# A nanobody against a SUKH-4 immunity protein, substitution by substitution

The target is a SUKH-4 immunity protein from Actinomycetes: MNGIRFSTDQYRLPTFEVDDQRLRVLGAWLITDVSKHPLVCLDALAMVDDVSQGRPPFEEWSSENYAVSITPEGVTLRNEWVEGEEAGYPLAEFREAVEAYWSFLAGLPENPHLVREHRPDLPEWEADLLNWEGKWGRPHPYRGRLF

The starting binder is a nanobody of 126 residues: EVQLVESGGGLVQPGGSLRLSCAASGFRISKAYMSWVRQAPGKGLEWIGRIEQYDYKYYNPSLKSLVTISRDNSKNTLYLQMNSLRAEDTATYYCAREVLEVVGEHGGTIQYMAYWGQGTTVTVSS

The two are predicted to dock like this:
Amino acid sequence: MNGIRFSTDQYRLPTFEVDDQRLRVLGAWLITDVSKHPLVCLDALAMVDDVSQGRPPFEEWSSENYAVSITPEGVTLRNEWVEGEEAGYPLAEFREAVEAYWSFLAGLPENPHLVREHRPDLPEWEADLLNWEGKWGRPHPYRGRLF
Amino acid sequence: EVQLVESGGGLVQPGGSLRLSCAASGFRISKAYMSWVRQAPGKGLEWIGRIEQYDYKYYNPSLKSLVTISRDNSKNTLYLQMNSLRAEDTATYYCAREVLEVVGEHGGTIQYMAYWGQGTTVTVSS
């Protein structure tokens, strides 16, 4: 349980709520920068797993609104557009939030206006997984864990 | 400062093709939600489509077979390719940056077109 509640609005767009304001930046990053995109979520999960397994940290992963640093000591999120909007989280807390968000995305119906060019015969998340594995030349570390 | 500048409009014959450009500055187009919208004379706005991070693309179903959205991240430029143009495609074409914004201290988000270009006019005529 990560303290962030995910839902969709009346137009089926992702949104979030938190009781604890400390988690606001994490929720914001998930909604704005991971958004509806399984491929971005796969990148984040793999980076966290790699760092957890002793690979070098990812000090400058940049997404739409945030610079993200993933290290064994924790994850920092810094909004590149809003001064002072930044936060740090323990690696395990960040991991659990991203895993929860993946589960939320996997439960959503596919957007009928999305045009997919790669493997439109497969569910979006599965096509994205194959695209990720092709790009990086290895199985995703979350195979058999979340999918 | 966020700026969007469309170009490539003009007069084209029916059945022709045209590529519109939208040069962006003040942000990275590769990480943004970018849309094309058009407005025919005397009509309301018509959404054409959107490209998002990782090249996820969404199209208005009625225009899907006629247009292609793409971008060149090295030039920070969005494109709209239009084919088999007809008189009804005569319009001013706008690019826009959509923003997905957290609106409250406890969460909540909205999505809207926050930045617009001034448009480029396409006239399809013999």

Residues are numbered sequentially along each chain, not by an antibody scheme. Every structure and outcome here comes from computation, and none has been measured.

At the site, the binder's CDR2 loop lays Tyr54, Tyr56 and Tyr58 across target His37, Leu39, Val40 and Leu114, and its backbone pairs with target His113 and Val115. CDR1 meets the target loop carrying Ser62 and Glu64. The long CDR3 reaches a target strand around Pro14 and a helix bearing Ala28 and Ile31.

Each step modifies the best design so far, called the working design, and is compared with it.

## Step 1: G107W and Q111V

Carrying G107W and Q111V, the binder is predicted to attach less firmly. In CDR3, Gly107 only grazes target Phe16, and Gln111 grazes target Leu13. Hydrophobic replacements might seem to suit such neighbors, but the variant cannot be placed reliably, so no contacts explain the loss. Neither substitution is kept.

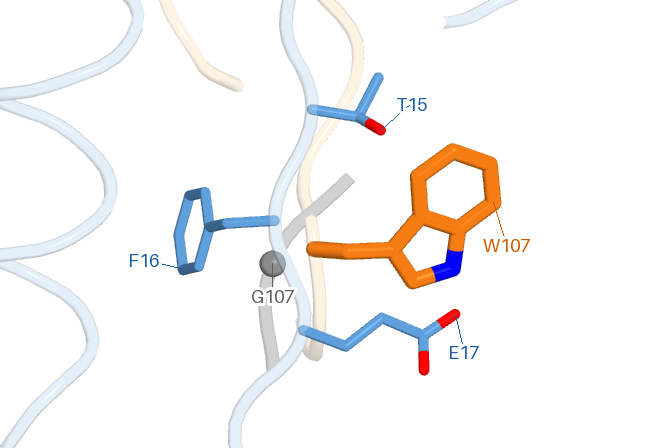
G107W beside target Thr15, Phe16 and Glu17, with the old residue gray, the new one orange and the target's residues blue. Only one of the repeated predictions is pictured each time, with dashes for its possible hydrogen bonds; the discussion ignores those that don't recur across predictions.

## Step 2: E52M

Were the binder to take on E52M, the expected result would be a loss of binding. Glu52, in CDR2, forms a salt bridge with target Lys36 and both packs against and hydrogen-bonds to target His37. The variant's position is uncertain, but methionine lacks the carboxylate behind those polar contacts, a plausible cause. Glu52 stays.

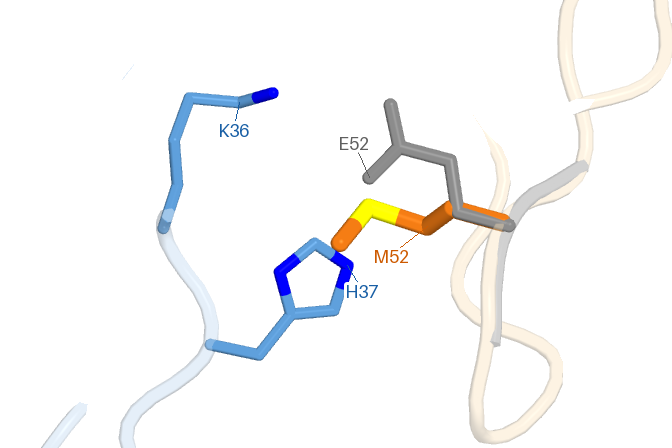
E52M laid onto the earlier design's pose, near target Lys36 and His37.

## Step 3: Y54L and Y56E

The complex bearing Y54L and Y56E is predicted to be looser than with the working design. Binder Tyr54 rests on target Leu39 and Val40 and hydrogen-bonds to Asp43. Binder Tyr56 lies against target His37, Leu39 and Leu114, bonding to Asp128 and the Leu39 backbone. No dependable arrangement emerges for the variant. Leucine has no hydroxyl, and glutamate could be repelled by target Asp128, so either may contribute. Both tyrosines remain.

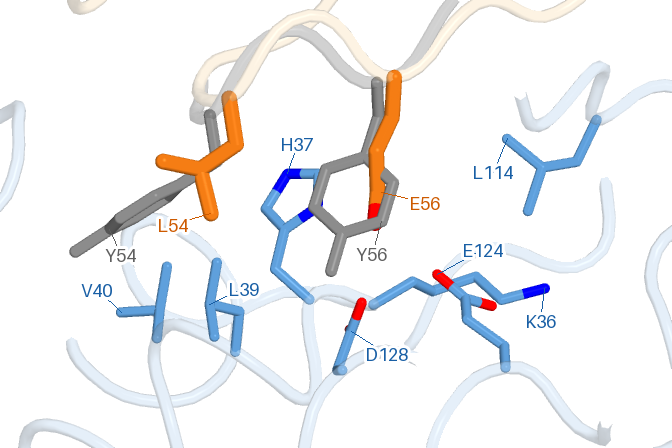
Y54L and Y56E among target His37, Leu39, Val40, Leu114 and Asp128.

## Step 4: Y58W and G107A

For Y58W with G107A, the computed call is weakened binding. Binder Tyr58 sits against target Asn111, His113 and Leu114, while binder Gly107 brushes target Phe16. Both replacements add bulk, but without a trustworthy model of the variant, crowding is only a guess. The starting design stands.

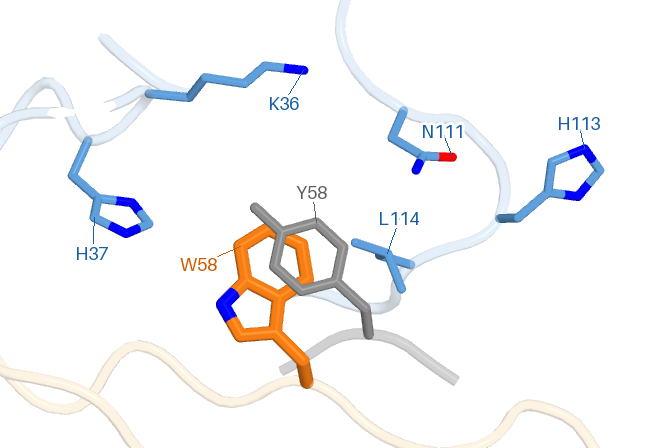
Y58W near target Asn111, His113 and Leu114.

## Step 5: L100R

What is modeled here is L100R, and it appears to enhance binding. Leu100, in CDR3, hardly reaches target Thr32 and Ser35. Arginine packs against target Leu13 and hydrogen-bonds to Ser35 and the backbones of Pro14 and Ile31. Binder Tyr33 also gains a bond to the target's Thr32 backbone. A long side chain tipped with hydrogen-bond donors seems to suit these available oxygens. L100R enters the working design.

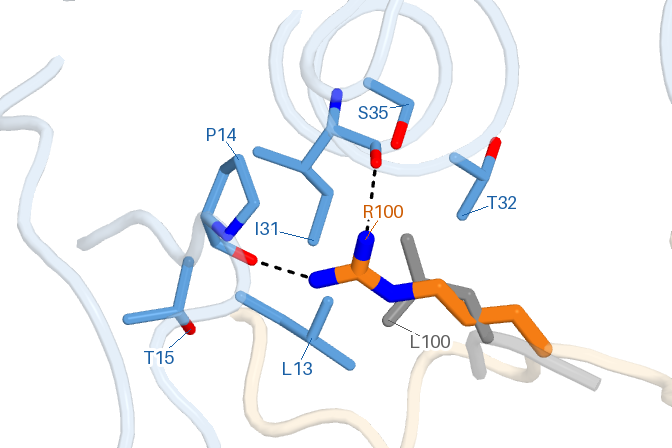
L100R among target Leu13, Pro14, Ile31 and Ser35.

## Step 6: H106N and G107R

With H106N and G107R, the binder is expected to hold the target less firmly. Binder His106 skims target Phe16 and Glu17, whereas asparagine packs against Val18. Binder Arg107 trades glycine's backbone bond to target Thr15 for a salt bridge with Glu17, and binder Val102 loses its packing on target Ile31. The new contacts apparently do not repay the losses, and the pair is dropped.

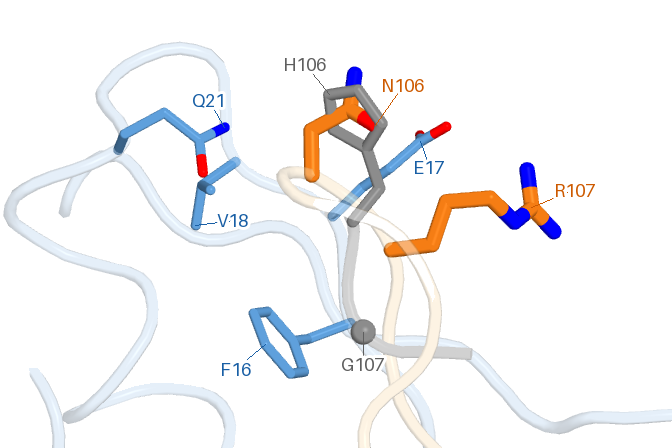
H106N and G107R beside target Phe16, Glu17, Val18 and Gln21.

## Step 7: K31S and H106N

Taking on K31S and H106N would bring a predicted loss of binding. In CDR1, Lys31 leans on target Ser62, which the shorter serine scarcely reaches. Binder Asn106 now packs against target Glu17. Elsewhere, the backbone of binder Tyr33 gains a bond to target Glu64, while binder Glu52 stops packing against target His37. This step cannot separate the two substitutions, and neither is retained.

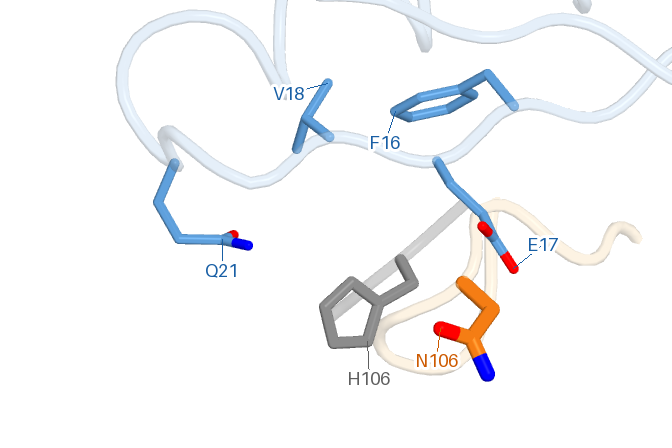
H106N near target Phe16, Glu17, Val18 and Gln21.

## Step 8: K31S

The modeled complex with K31S alone is likely looser than with the working design. Serine again makes only glancing contact with target Ser62 through Glu64, and binder Tyr33 loses its bond to the target's Thr32 backbone. Lysine's reach seems useful, and K31S could account for the previous loss by itself. Lys31 stays.

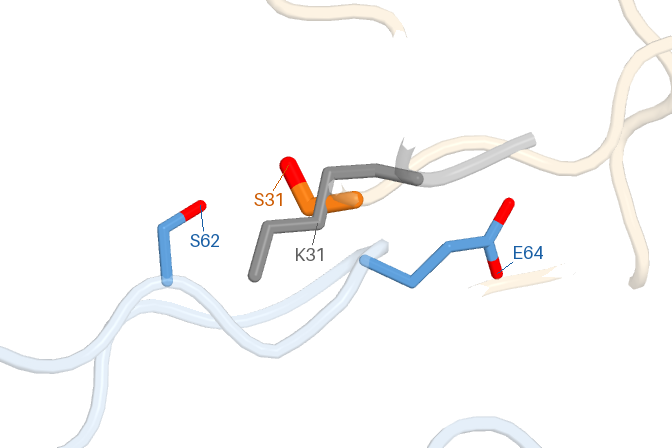
K31S beside target Ser62 and Glu64.

## Step 9: Q53R and G107F

For Q53R with G107F, the prediction is weaker binding. Gln53, in CDR2, hydrogen-bonds to the backbone of target Asp33, and the backbone of binder Gly107 bonds to target Thr15. Larger residues might disturb either, but the variant's placement is too uncertain to tell. Both are discarded.

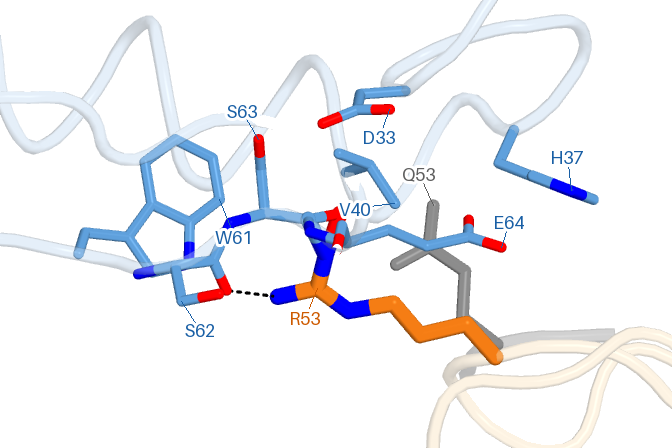
Q53R among target Asp33, His37, Val40 and Trp61 through Glu64.

## Step 10: Y33R and K57R

Modeled together, Y33R and K57R appear to strengthen binding. In CDR1, Arg33 keeps tyrosine's bond to the target's Thr32 backbone and its packing on Glu64, adding a salt bridge to Glu64 and a hydrogen bond to Ser35. In CDR2, Arg57 preserves the backbone pairing with target Val115 and also packs against it. Binder Gln53 gains contact with target Val40, while binder Arg100 gives up its bond to target Ser35. Charge pairing is an attractive explanation, though neither substitution is isolated. Both join the working design.

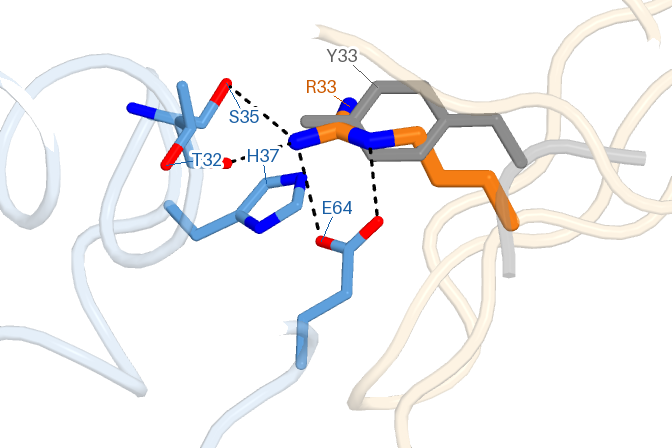
Y33R among target Thr32, Ser35, His37 and Glu64.

## Step 11: Y58R and V102F

Carrying Y58R and V102F, the binder is predicted to attach far less firmly. Binder Tyr58 covers target Asn111 and Leu114, and Val102, in CDR3, nestles among target Phe16, Ala28 and Ile31. The variant yields no reliable complex. Phenylalanine may overfill that hydrophobic patch, or arginine may replace the tyrosine ring poorly. Neither is kept.

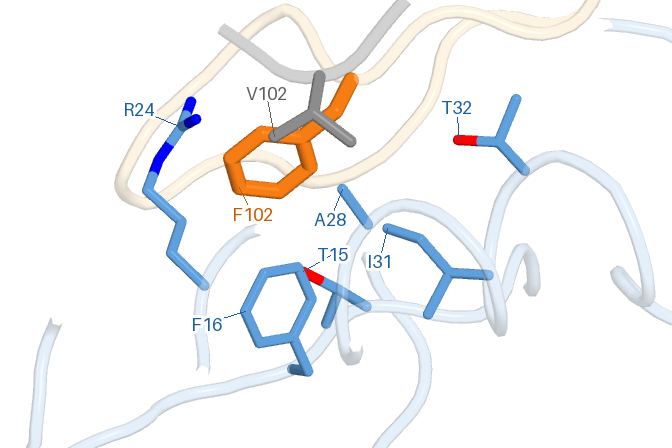
V102F among target Phe16, Ala28 and Ile31.

## Step 12: G107R

Were the binder to adopt G107R alone, binding would be expected to decline. Binder Gly107 now pairs backbone to backbone with target Phe16, whereas arginine merely grazes target Thr15. Binder Lys31 shifts from the target's Ser62 backbone to Ser63, Glu64 and a salt bridge with Glu80. Binder Arg33 loses its bond to target Ser35, and binder Gln53 its packing on target Val40.

Every variant replacing Gly107, even with alanine, has fared worse, suggesting that glycine lets the loop lie close to the target strand. It stays.

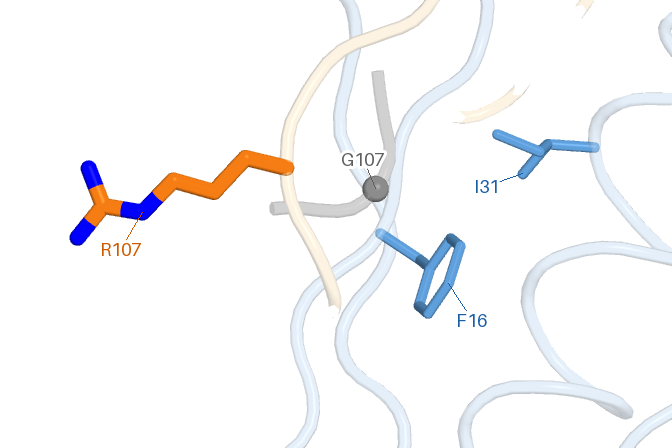
G107R with target Phe16 and Ile31.

## Step 13: K31S

With K31S, now alongside binder Arg33, the computed complex is likely looser. Binder Lys31 packs against target Ser62 and bonds to its backbone, and serine does neither. Binder Arg33 and Gln53 also lose their respective contacts with target Ser35 and Val40, so lysine may help seat its neighbors. It is retained.

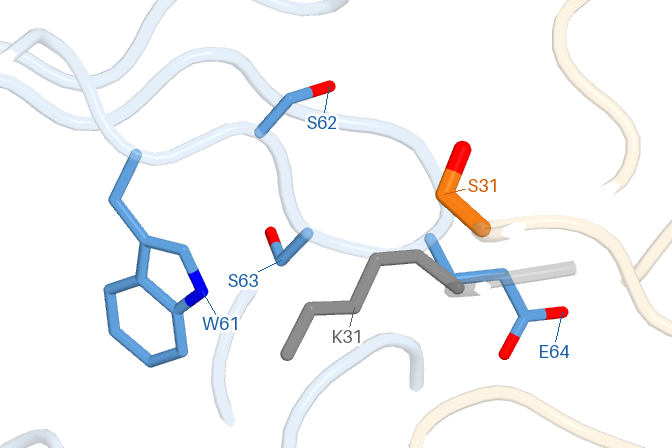
K31S near target Trp61, Ser62, Ser63 and Glu64.

## Step 14: H106N and T109Q

For H106N with T109Q, the computed call is improved binding. In CDR3, Thr109 by now only brushes target Pro14 and Ile31. The longer glutamine hydrogen-bonds to both backbones and packs against target Leu13 and Ile31. Binder position 106 stays marginal, near target Phe16. The contacts point to glutamine's reach and amide group, but T109Q is not tested alone. Both substitutions are carried forward.

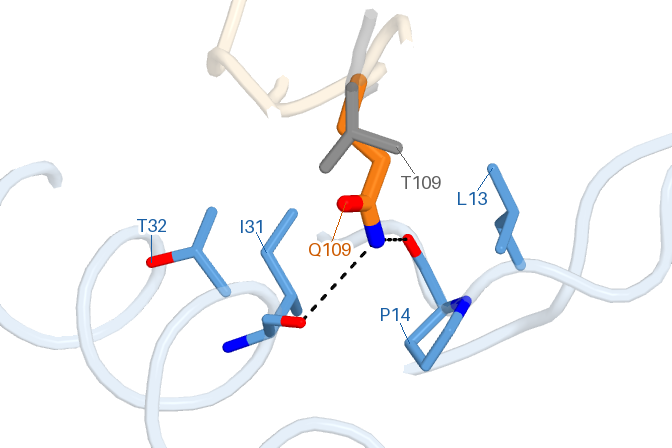
T109Q among target Leu13, Pro14, Ile31 and Thr32.

## Step 15: Y56L and E105L

The modeled pair Y56L and E105L appears to impair binding severely. Binder Leu56 still touches target His37 and Leu39, but loses tyrosine's hydrogen bonds and its packing on target Pro38, Leu114 and Asp128. The backbone of binder Arg57 slips from target Val115 to Glu117, binder Tyr58 leaves target Asn111 and His113, and binder Trp47 meets target Leu114. Binder position 105 remains at the fringe of target Gln21 and Arg24, making the missing tyrosine the likelier cause. The pair is rejected.

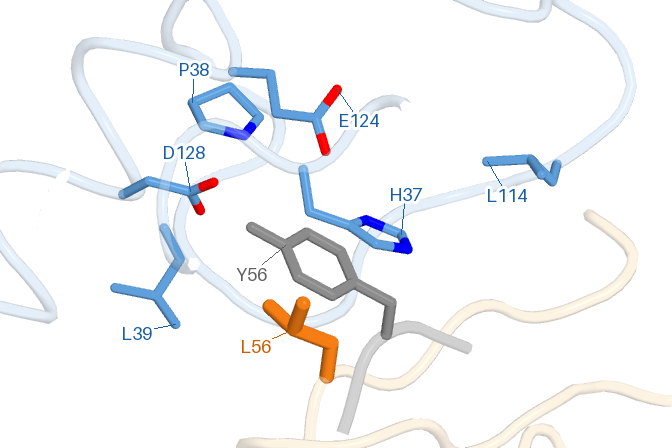
Y56L among target His37, Pro38, Leu39, Leu114 and Asp128.

## Step 16: R33Y and R100E

Bearing R33Y and R100E, the binder is expected to attach much less firmly. Binder Tyr33 packs against target His37 and Glu64 but lacks arginine's salt bridge and hydrogen bonds. Binder Arg100 makes only light contact by this stage, yet glutamate there puts a negative charge near target Glu64. Binder Arg97 and Val102 also lose their respective packing on target Trp81 and Phe16. Exchanging attraction for repulsion plausibly explains the drop, and both arginines stay.

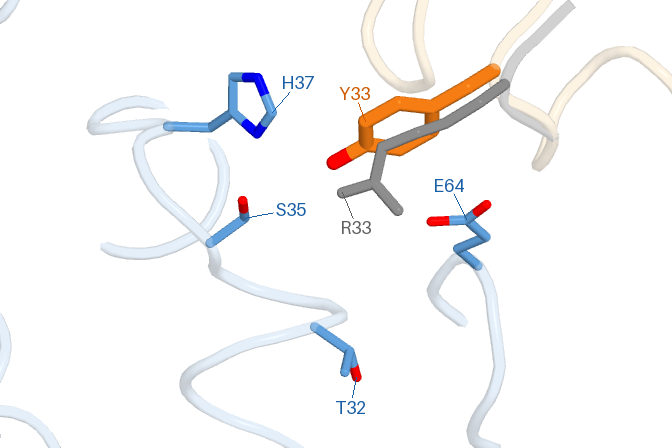
R33Y near target Thr32, Ser35, His37 and Glu64.

## Step 17: K31T and Q109R

Taking on K31T and Q109R would bring a large predicted loss of binding. Binder Lys31 rests on target Ser62, and binder Gln109 bonds to the backbones of target Pro14 and Ile31. Threonine may be too short and arginine too large, but the variant has no credible placement to confirm either idea. Neither is kept.

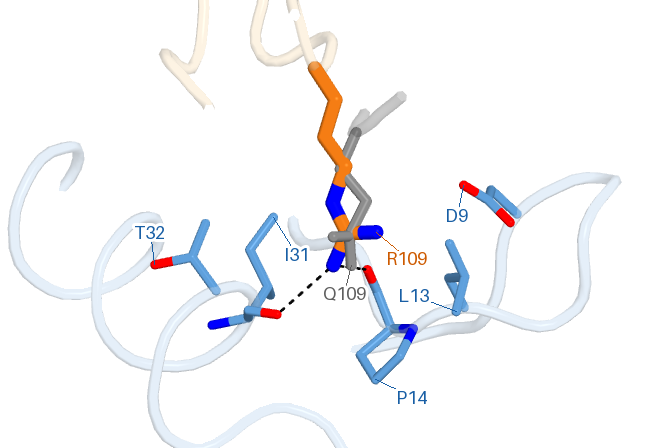
Q109R among target Asp9, Leu13, Pro14, Ile31 and Thr32.

## The resulting design

The best design carries Y33R, K57R, L100R, H106N and T109Q. It is predicted to bind far better than the start, with a confidently modeled interface.

Its sequence is: EVQLVESGGGLVQPGGSLRLSCAASGFRISKARMSWVRQAPGKGLEWIGRIEQYDYRYYNPSLKSLVTISRDNSKNTLYLQMNSLRAEDTATYYCAREVREVVGENGGQIQYMAYWGQGTTVTVSS

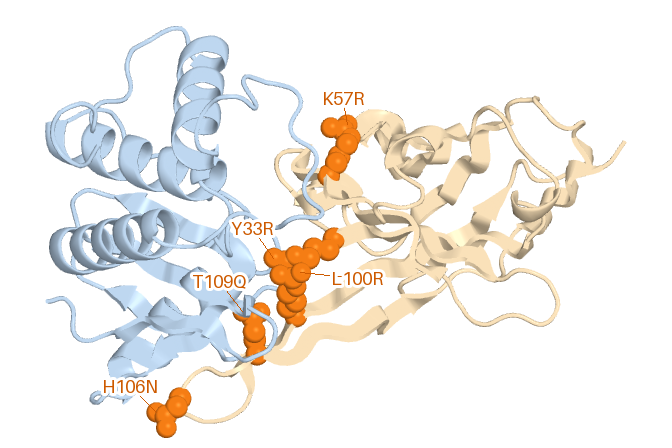
The whole final complex, with the target pale blue, the binder pale orange and side chains that differ from the start as orange spheres.

## What this target wants from a binder

The predictions favor an aromatic CDR2. Binder Tyr54 and Tyr56 combine packing around target Leu39 with hydrogen bonds to target Asp43 and Asp128, while binder Tyr58 covers target Leu114. They are supported by binder Glu52, facing target His37, and by backbone pairing with target His113 and Val115.

Around the target's Ser62 to Glu64 loop and Ser35, the favored designs carry long, positive side chains: binder Lys31, Arg33 and Arg100. In CDR3, they place a compact hydrophobic Val102 against target Phe16, Ala28 and Ile31, keep glycine at binder position 107, and reach the target backbone with the amide of binder Gln109.

The predictions argue against shortening binder Lys31, making Glu52 nonpolar or giving Gly107 a side chain. On the less direct evidence of paired substitutions, they also disfavor replacing the CDR2 tyrosines, enlarging binder Val102 or Gln109, and placing negative charge near target Glu64.